# Side-chain changes in a nanobody against UPF0102 protein HNR48_003027

The target is UPF0102 protein HNR48_003027 from Pseudoteredinibacter, possibly a single domain of it: MRRQKNTQEQGAEQERLAAGYLRQQGLQLQERNYLCPHGEIDLIMQSESEWVFVEVRSRRLSQFSTALESIGPQKQQRLLRSAEHFLASRQISDAPCRFDVVAISLLPDGRSDIEWLPNAFGA

The starting nanobody, numbered sequentially like the target, is: QVQLQESGGGLVQAGGSLRLSCAASGSISSANRMGWYRQAPGKQRELVAHSTRNGRTYYADSVKGRFTISRDNAKNTVYLQMNSLKPEDTAVYYCNALLLSGGGQFYVYWGQGTQVTVSS

Predicted structure:
């Protein structure tokens, strides 16, 4: 078996893949790995009309499970508080916001499959 | 449009109390979350407390046990009872509201702020 990249290298690579994919879809990257007292947001993107807060998920799909396992209620609250912290820091008001998920699955043949779920969960 | 109006700020001695109010007006059908942030000079705006429509609350560690948030959903109003005030609580306090809209979007709104000054 090939040596796996360490977790930090895997995470950074997958975030780069997700950011690149979303840019191809017309979104603009605003921040990566936004950290605040309430948690972390993997990517903060902007469309022409919305702030888009992105959770990047990854899994190796050697079985039935998918990278789209639901994000639990506690993590959803941490993500929402983190998004609010970002909006507060930039004094952003009355602007539409949403949460998206980008799932990156490593297929058995070594290819990566990228799935974008807009509006994946609400506040 | 949604408009938020804070009131109740002022000057108070350390150990004293203040009660802040924030009334929401406009096209607001009961915000999913209302709360309070504060910003001291030269610092980032920080979360103090919020309350959901269902009555779930959150408090920053620095204010737990001293501050109490409450809501009157019929009046679209949120209150912050601030007890045992310390000079470190001196800041502009901003009301905020979070609204969900159709299609999974959300919006965050801010008031203009009310000054709280705690003298030593």
């Amino acid at each position: 078996m090939r040596r796996q990249k360490n977790t930090q290298e895997q995470g950074a690579e997958q975030e780069r893949l997700a950011a690149g994919y979303l840019r191809q879809q017309g979104l603009q990257l605003q921040e990566r790995n936004y950290l605040c007292p309430h948690g972390e947001i993997d990517l903060i993107m902007q469309s022409e009309s919305e702030w888009v807060f992105v959770e990047v998920r990854s899994r190796r799909l050697s079985q039935f499970s998918t990278a789209l396992e639901s994000i639990g209620p506690q993590k959803q609250q941490r993500l929402l508080r983190s998004a609010e912290h970002f909006l507060a820091s930039r004094q952003i008001s009355d602007a539409p916001c949403r949460f998206d998920v980008v799932a990156i699955s490593l297929l058995p043949d070594g290819r990566s499959d990228i799935e974008w779920l807009p509006n994946a969960f609400g506040a | 449009q949604v408009q938020l109006q804070e009131s109740g700020g002022g000057l108070v001695q350390a150990g004293g109390s203040l009660r802040l109010s924030c009334a929401a007006s406009g096209s607001i059908s009961s915000a999913n979350r209302m709360g309070w942030y504060r910003q001291a000079p030269g610092k980032q705006r920080e979360l103090v407390a919020h309350s959901t429509r269902n009555g779930r609350t959150y408090y920053a560690d620095s204010v737990k046990g001293r501050f109490t948030i409450s809501r009157d959903n019929a009046k679209n109003t949120v209150y912050l009872q601030m007890n045992s005030l310390k000079p470190e609580d001196t800041a502009v306090y901003y009301c905020n509201a979070l609204l969900l809209s159709g299609g999974g979007q959300f919006y965050v709104y801010w008031g203009q702020g009310t000054q709280v000054t705690v003298s030593s």

All structures and binding effects here are predicted by computation, and none is measured.

## T52Y, G103S and Q105L

With T52Y, G103S and Q105L together, predicted binding is stronger than at the start. In CDR2, Tyr52 hydrogen-bonds to target Gln77, which Thr52 did not steadily reach, while binder Arg33 loses its bond to that residue. In CDR3, Leu105 trades a hydrogen bond to target Glu50 for packing against Glu50 and Arg98, and Ser103 only grazes target Asn119, which the glycine backbone had bonded. No single change can be credited, and all three enter the current lead.

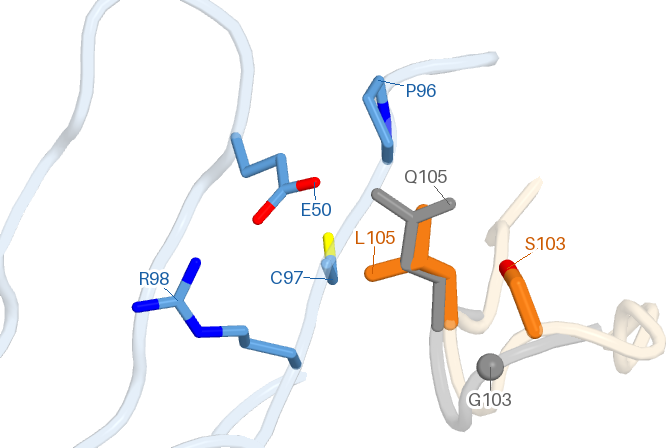
Q105L and G103S near target Glu50, Pro96, Cys97 and Arg98, with old side chains gray, new ones orange and target residues blue. In every panel, a dashed line is a polar contact in that particular model; some don't hold up in repeat predictions, and the text doesn't count them.

## L100M and Y109N

The modelled interface deteriorates sharply with L100M and Y109N in CDR3. The variant cannot be placed reliably, so its contacts are unknown. In the current lead, Leu100 rests against target Ala123, and Tyr109 both packs against and hydrogen-bonds to target Asp94. Asparagine may be too short to do both, though the more flexible methionine could also be responsible.

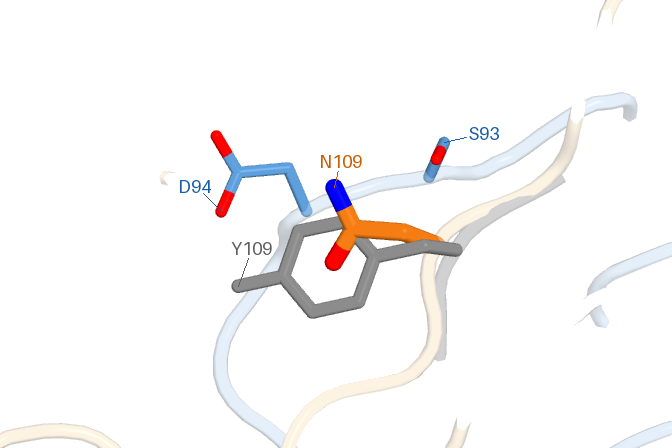
Y109N beside target Ser93 and Asp94, with the variant laid onto the earlier design's pose.

## R33Y, S103T and V108Y

Combining R33Y in CDR1 with S103T and V108Y in CDR3 makes predicted binding much weaker, leaving no dependable pose. Tyrosine cannot reproduce the Arg33 salt bridge to target Glu84, and threonine adds a branch near target Asn119. Val108 lies against target Leu87 and pairs its backbone with target Asp94, an arrangement that a bulky ring might disrupt. These possibilities cannot be separated.

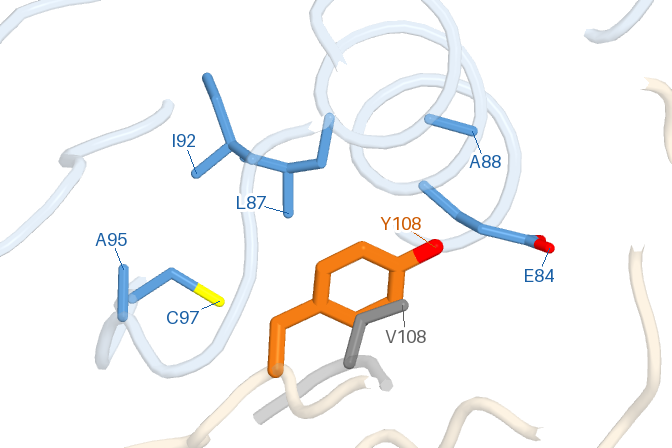
V108Y among target Glu84, Leu87, Ala88, Ile92, Ala95 and Cys97.

## F106L and Y107F

F106L and Y107F, neighbours in CDR3, yield much weaker predicted binding, and the binder's position becomes uncertain. Phe106 normally nestles among target Phe53, Leu80, Cys97, Arg98, Phe99 and Ala123, its backbone bonded to Cys97. Leucine probably fills this largely hydrophobic pocket less well. Tyr107, against target Ala95 and Pro96, gives up only its hydroxyl, but that loss may also matter.

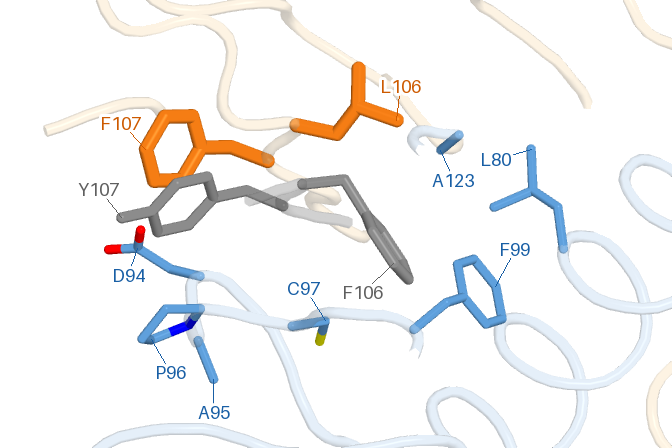
F106L and Y107F near target Leu80, Ala95, Pro96, Cys97 and Phe99, with the variant laid onto the earlier design's pose.

## R33I

R33I alone improves the modelled interface and joins the current lead. The salt bridge to target Glu84 gives way to isoleucine packing against helical Arg81 and Glu84, whose side chains offer nonpolar stems beneath their charged tips.

Other binder residues adjust. Asn32 gains a hydrogen bond to target Gln77 as Tyr52 loses one, and framework Tyr37 meets target Glu84 and Ala88. Arg45 leaves target Ala88, and Tyr58 leaves target Arg81. A compact side chain at 33 may let the binder settle better against the helix.

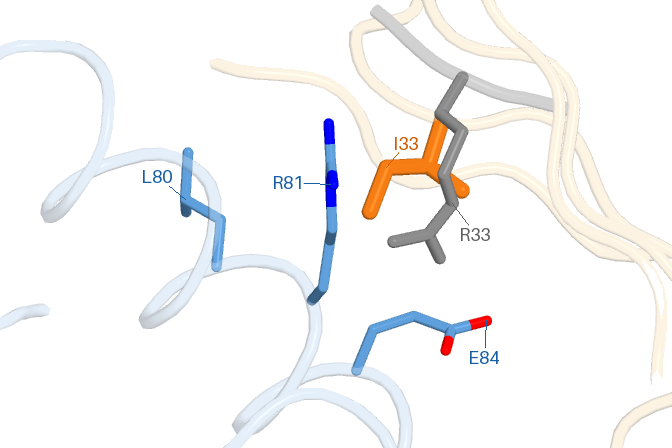
R33I beside target Leu80, Arg81 and Glu84, with the old binder laid onto the new pose.

## R56S

Predicted binding is stronger with R56S in CDR2, and the change is carried forward. Arg56 has no steady target contact and Ser56 only brushes target Arg81, so contacts explain little. Removing a positive charge near that arginine may ease repulsion.

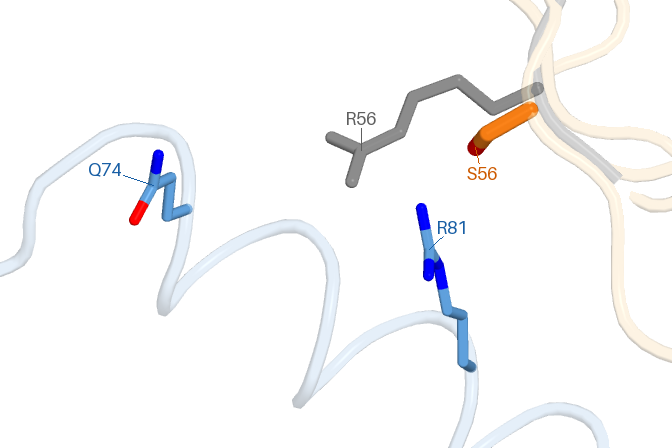
R56S near target Gln74 and Arg81.

## N32Y

Under N32Y in CDR1, the modelled interface deteriorates markedly. The hydrogen bond to target Gln77 is replaced by a ring lying against target Leu80. In CDR3, Leu100 moves from target Leu80 to Gly122, Phe106 loses target Phe53, and Ser103 loses a backbone bond to target Asn119 that it makes in the current lead. Leu105 gains packing against target Glu50 and Pro96, apparently too little to offset the disturbed loop.

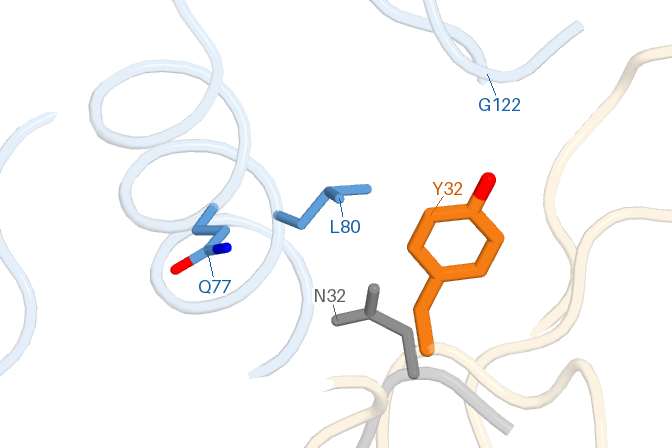
N32Y near target Gln77, Leu80 and Gly122.

## R53S and N54D

The CDR2 pair R53S and N54D gives stronger predicted binding and becomes part of the current lead. Where Asn54 only skims target Arg81, Asp54 forms a salt bridge with it. Position 53 has no steady target contact with either side chain, but losing its arginine also makes the loop less positive. Better charge complementarity is a plausible explanation, although neither change is tested alone.

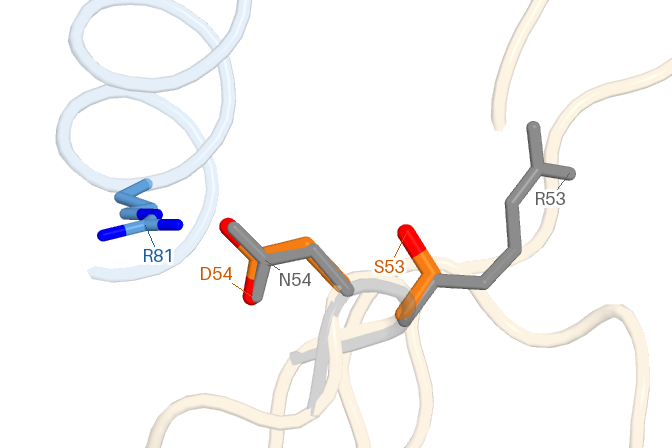
N54D and R53S near target Arg81.

## I33V

Shortening the CDR1 side chain through I33V makes predicted binding far weaker. Valine still meets target Glu84 but no longer packs against Arg81. The two side chains differ by one carbon, which suggests that spanning both helix residues matters.

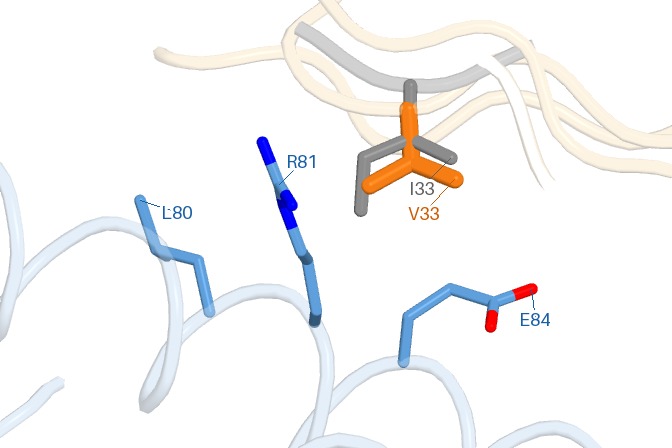
I33V beside target Leu80, Arg81 and Glu84.

## L98M and L105A

A large deterioration of the modelled interface follows L98M and L105A in CDR3. Met98 retains the leucine's contact with target Glu84 and extends to Leu80 and Phe99, while Ala105 loses light contacts with target Arg98 and Asn119. Binder Asn32 exchanges its bond to target Gln77 for contact with Leu80, Leu100 leaves Leu80, and Ser103 loses its bond to Asn119. Binder Leu100 and Phe106 now meet target Gly122. Either change could drive this rearrangement.

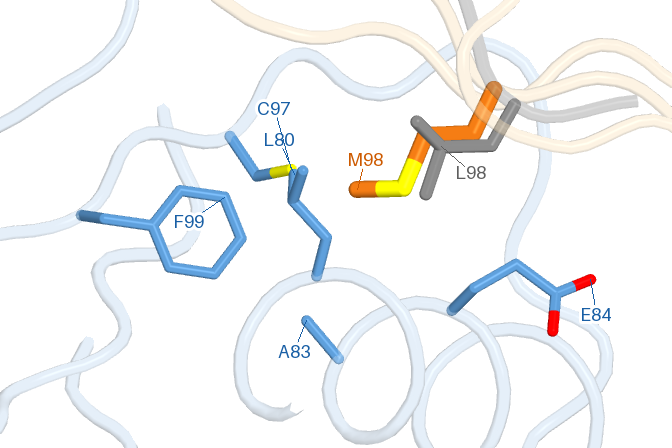
L98M among target Leu80, Ala83, Glu84, Cys97 and Phe99.

## Y52R, D54G and G104S

Predicted binding is far weaker for Y52R, D54G and G104S, with no trustworthy placement of the binder. The CDR2 changes remove the ring now lying against target Arg81 and the aspartate bridging to it, and put a like charge nearby. In CDR3, serine adds a side chain where Gly104 passes close to target Cys97, Arg98, Asn119 and Gly122. Repulsion and crowding are both plausible.

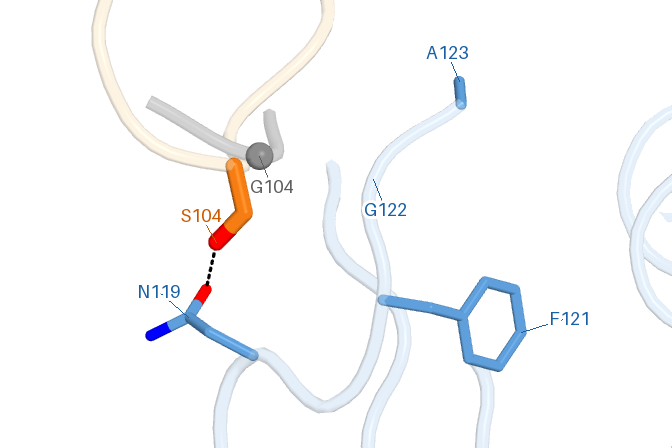
G104S near target Asn119, Phe121, Gly122 and Ala123.

## N32Y alongside Ser53 and Asp54

Applied to the current lead with its more acidic CDR2, N32Y again makes predicted binding much weaker. Tyr32 meets target Leu80 instead of bonding to Gln77. Binder Leu100, Ser103 and Phe106 once more lose target Leu80, Asn119 and Phe53, respectively. New packing by binder Leu98, Leu100 and Leu105 does not appear to compensate.

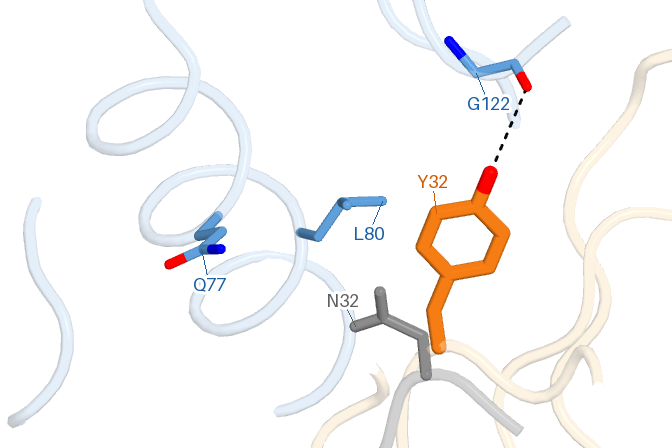
N32Y near target Gln77, Leu80 and Gly122.

## I33L

The modelled interface deteriorates severely with I33L, and no reliable pose emerges. Leucine matches isoleucine in size and hydrophobicity but branches one carbon farther from the backbone. The fit against target Arg81 and Glu84 therefore seems to depend on shape.

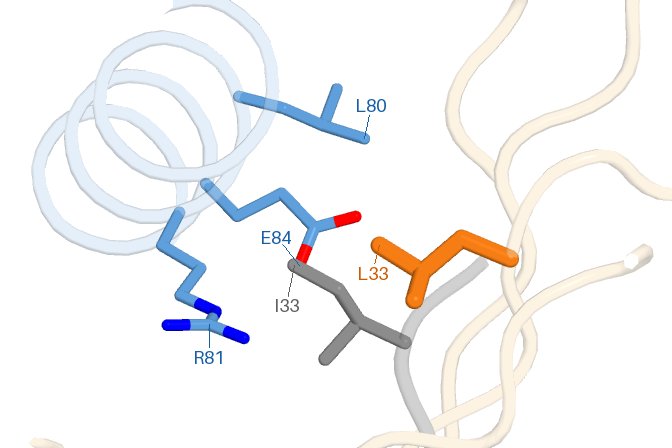
I33L beside target Leu80, Arg81 and Glu84.

## N32I and Y58R

Pairing N32I in CDR1 with Y58R in CDR2 leaves predicted binding much weaker. Arg58 keeps the tyrosine's packing against target His38 and adds a hydrogen bond to it. Ile32, however, cannot bond to target Gln77 and only grazes Leu80. Binder Leu105 gains target Glu50, but Leu100, Ser103 and Phe106 lose the same partners as with N32Y. This resemblance points toward position 32 without clearing Y58R.

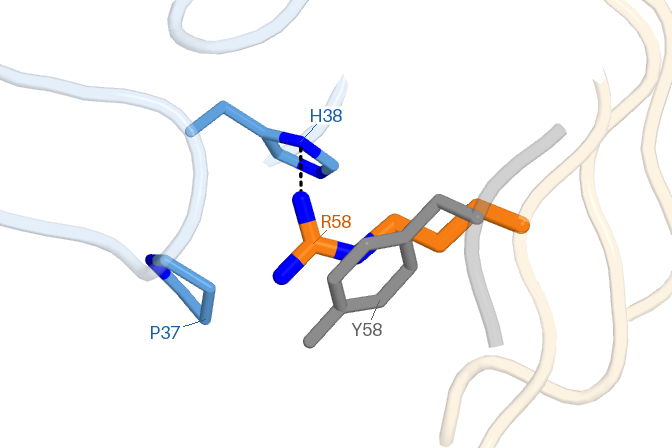
Y58R beside target Pro37 and His38.

## I33S and L105S

With I33S in CDR1 and L105S in CDR3, the modelled interface deteriorates greatly. Ser33 loses target Arg81 and hardly reaches Glu84, while Ser105 replaces the leucine's light contacts with a hydrogen bond to target Asn119. Binder Asp54 loses its salt bridge, Arg45 leaves target Gln91, and Leu98 shifts from target Glu84 to Leu80. Binder Tyr52 gains a bond to target Arg81, and Leu47 meets target His38. Lost packing at 33 would fit the valine result, but L105S may contribute.

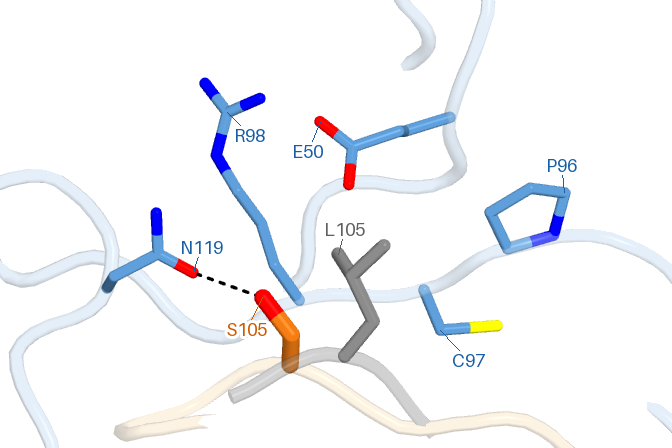
L105S near target Glu50, Pro96, Cys97, Arg98 and Asn119.

## The resulting design

The best design carries R33I, T52Y, R53S, N54D, R56S, G103S and Q105L. Its interface is confidently modelled, and its predicted binding is far stronger than at the start.

Its sequence is: QVQLQESGGGLVQAGGSLRLSCAASGSISSANIMGWYRQAPGKQRELVAHSYSDGSTYYADSVKGRFTISRDNAKNTVYLQMNSLKPEDTAVYYCNALLLSGSGLFYVYWGQGTQVTVSS

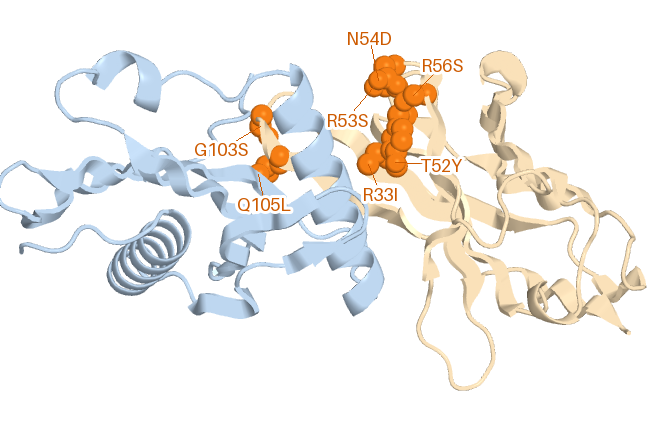
The whole final complex, with the target pale blue, the binder pale orange and side chains that differ from the start as orange spheres.

## What the predictions favor

Along the target helix, the predictions favor close fit and complementary charge. Binder position 33 prefers isoleucine, spanning target Arg81 and Glu84, over arginine, valine or leucine. Position 32 suits a small polar asparagine bonded to target Gln77. Around target Arg81, the favored CDR2 has an aromatic Tyr52, an acidic Asp54 and serines in place of arginines at 53 and 56. Target Glu84 takes hydrogen bonds from binder Tyr37, His50 and Asn96, and packing from Leu98.

CDR3 supplies the other main contact surface. Aromatic Phe106 occupies the pocket around target Phe53, Leu80 and Phe99, with Leu100 also against Leu80. The backbones of binder Phe106 and compact Val108 pair with target Cys97 and Asp94. Binder Tyr107 covers target Ala95 and Pro96, Tyr109 bonds to target Asp94, and framework Trp110 lies against target Ala88 and Ser93. CDR3 is altered only in combinations, so its individual preferences are less certain.

The predictions argue against bulky or hydrophobic residues at binder position 32, a shorter or differently branched side chain at 33, positive charge near target Arg81, and new contacts gained at the cost of dislodging CDR3.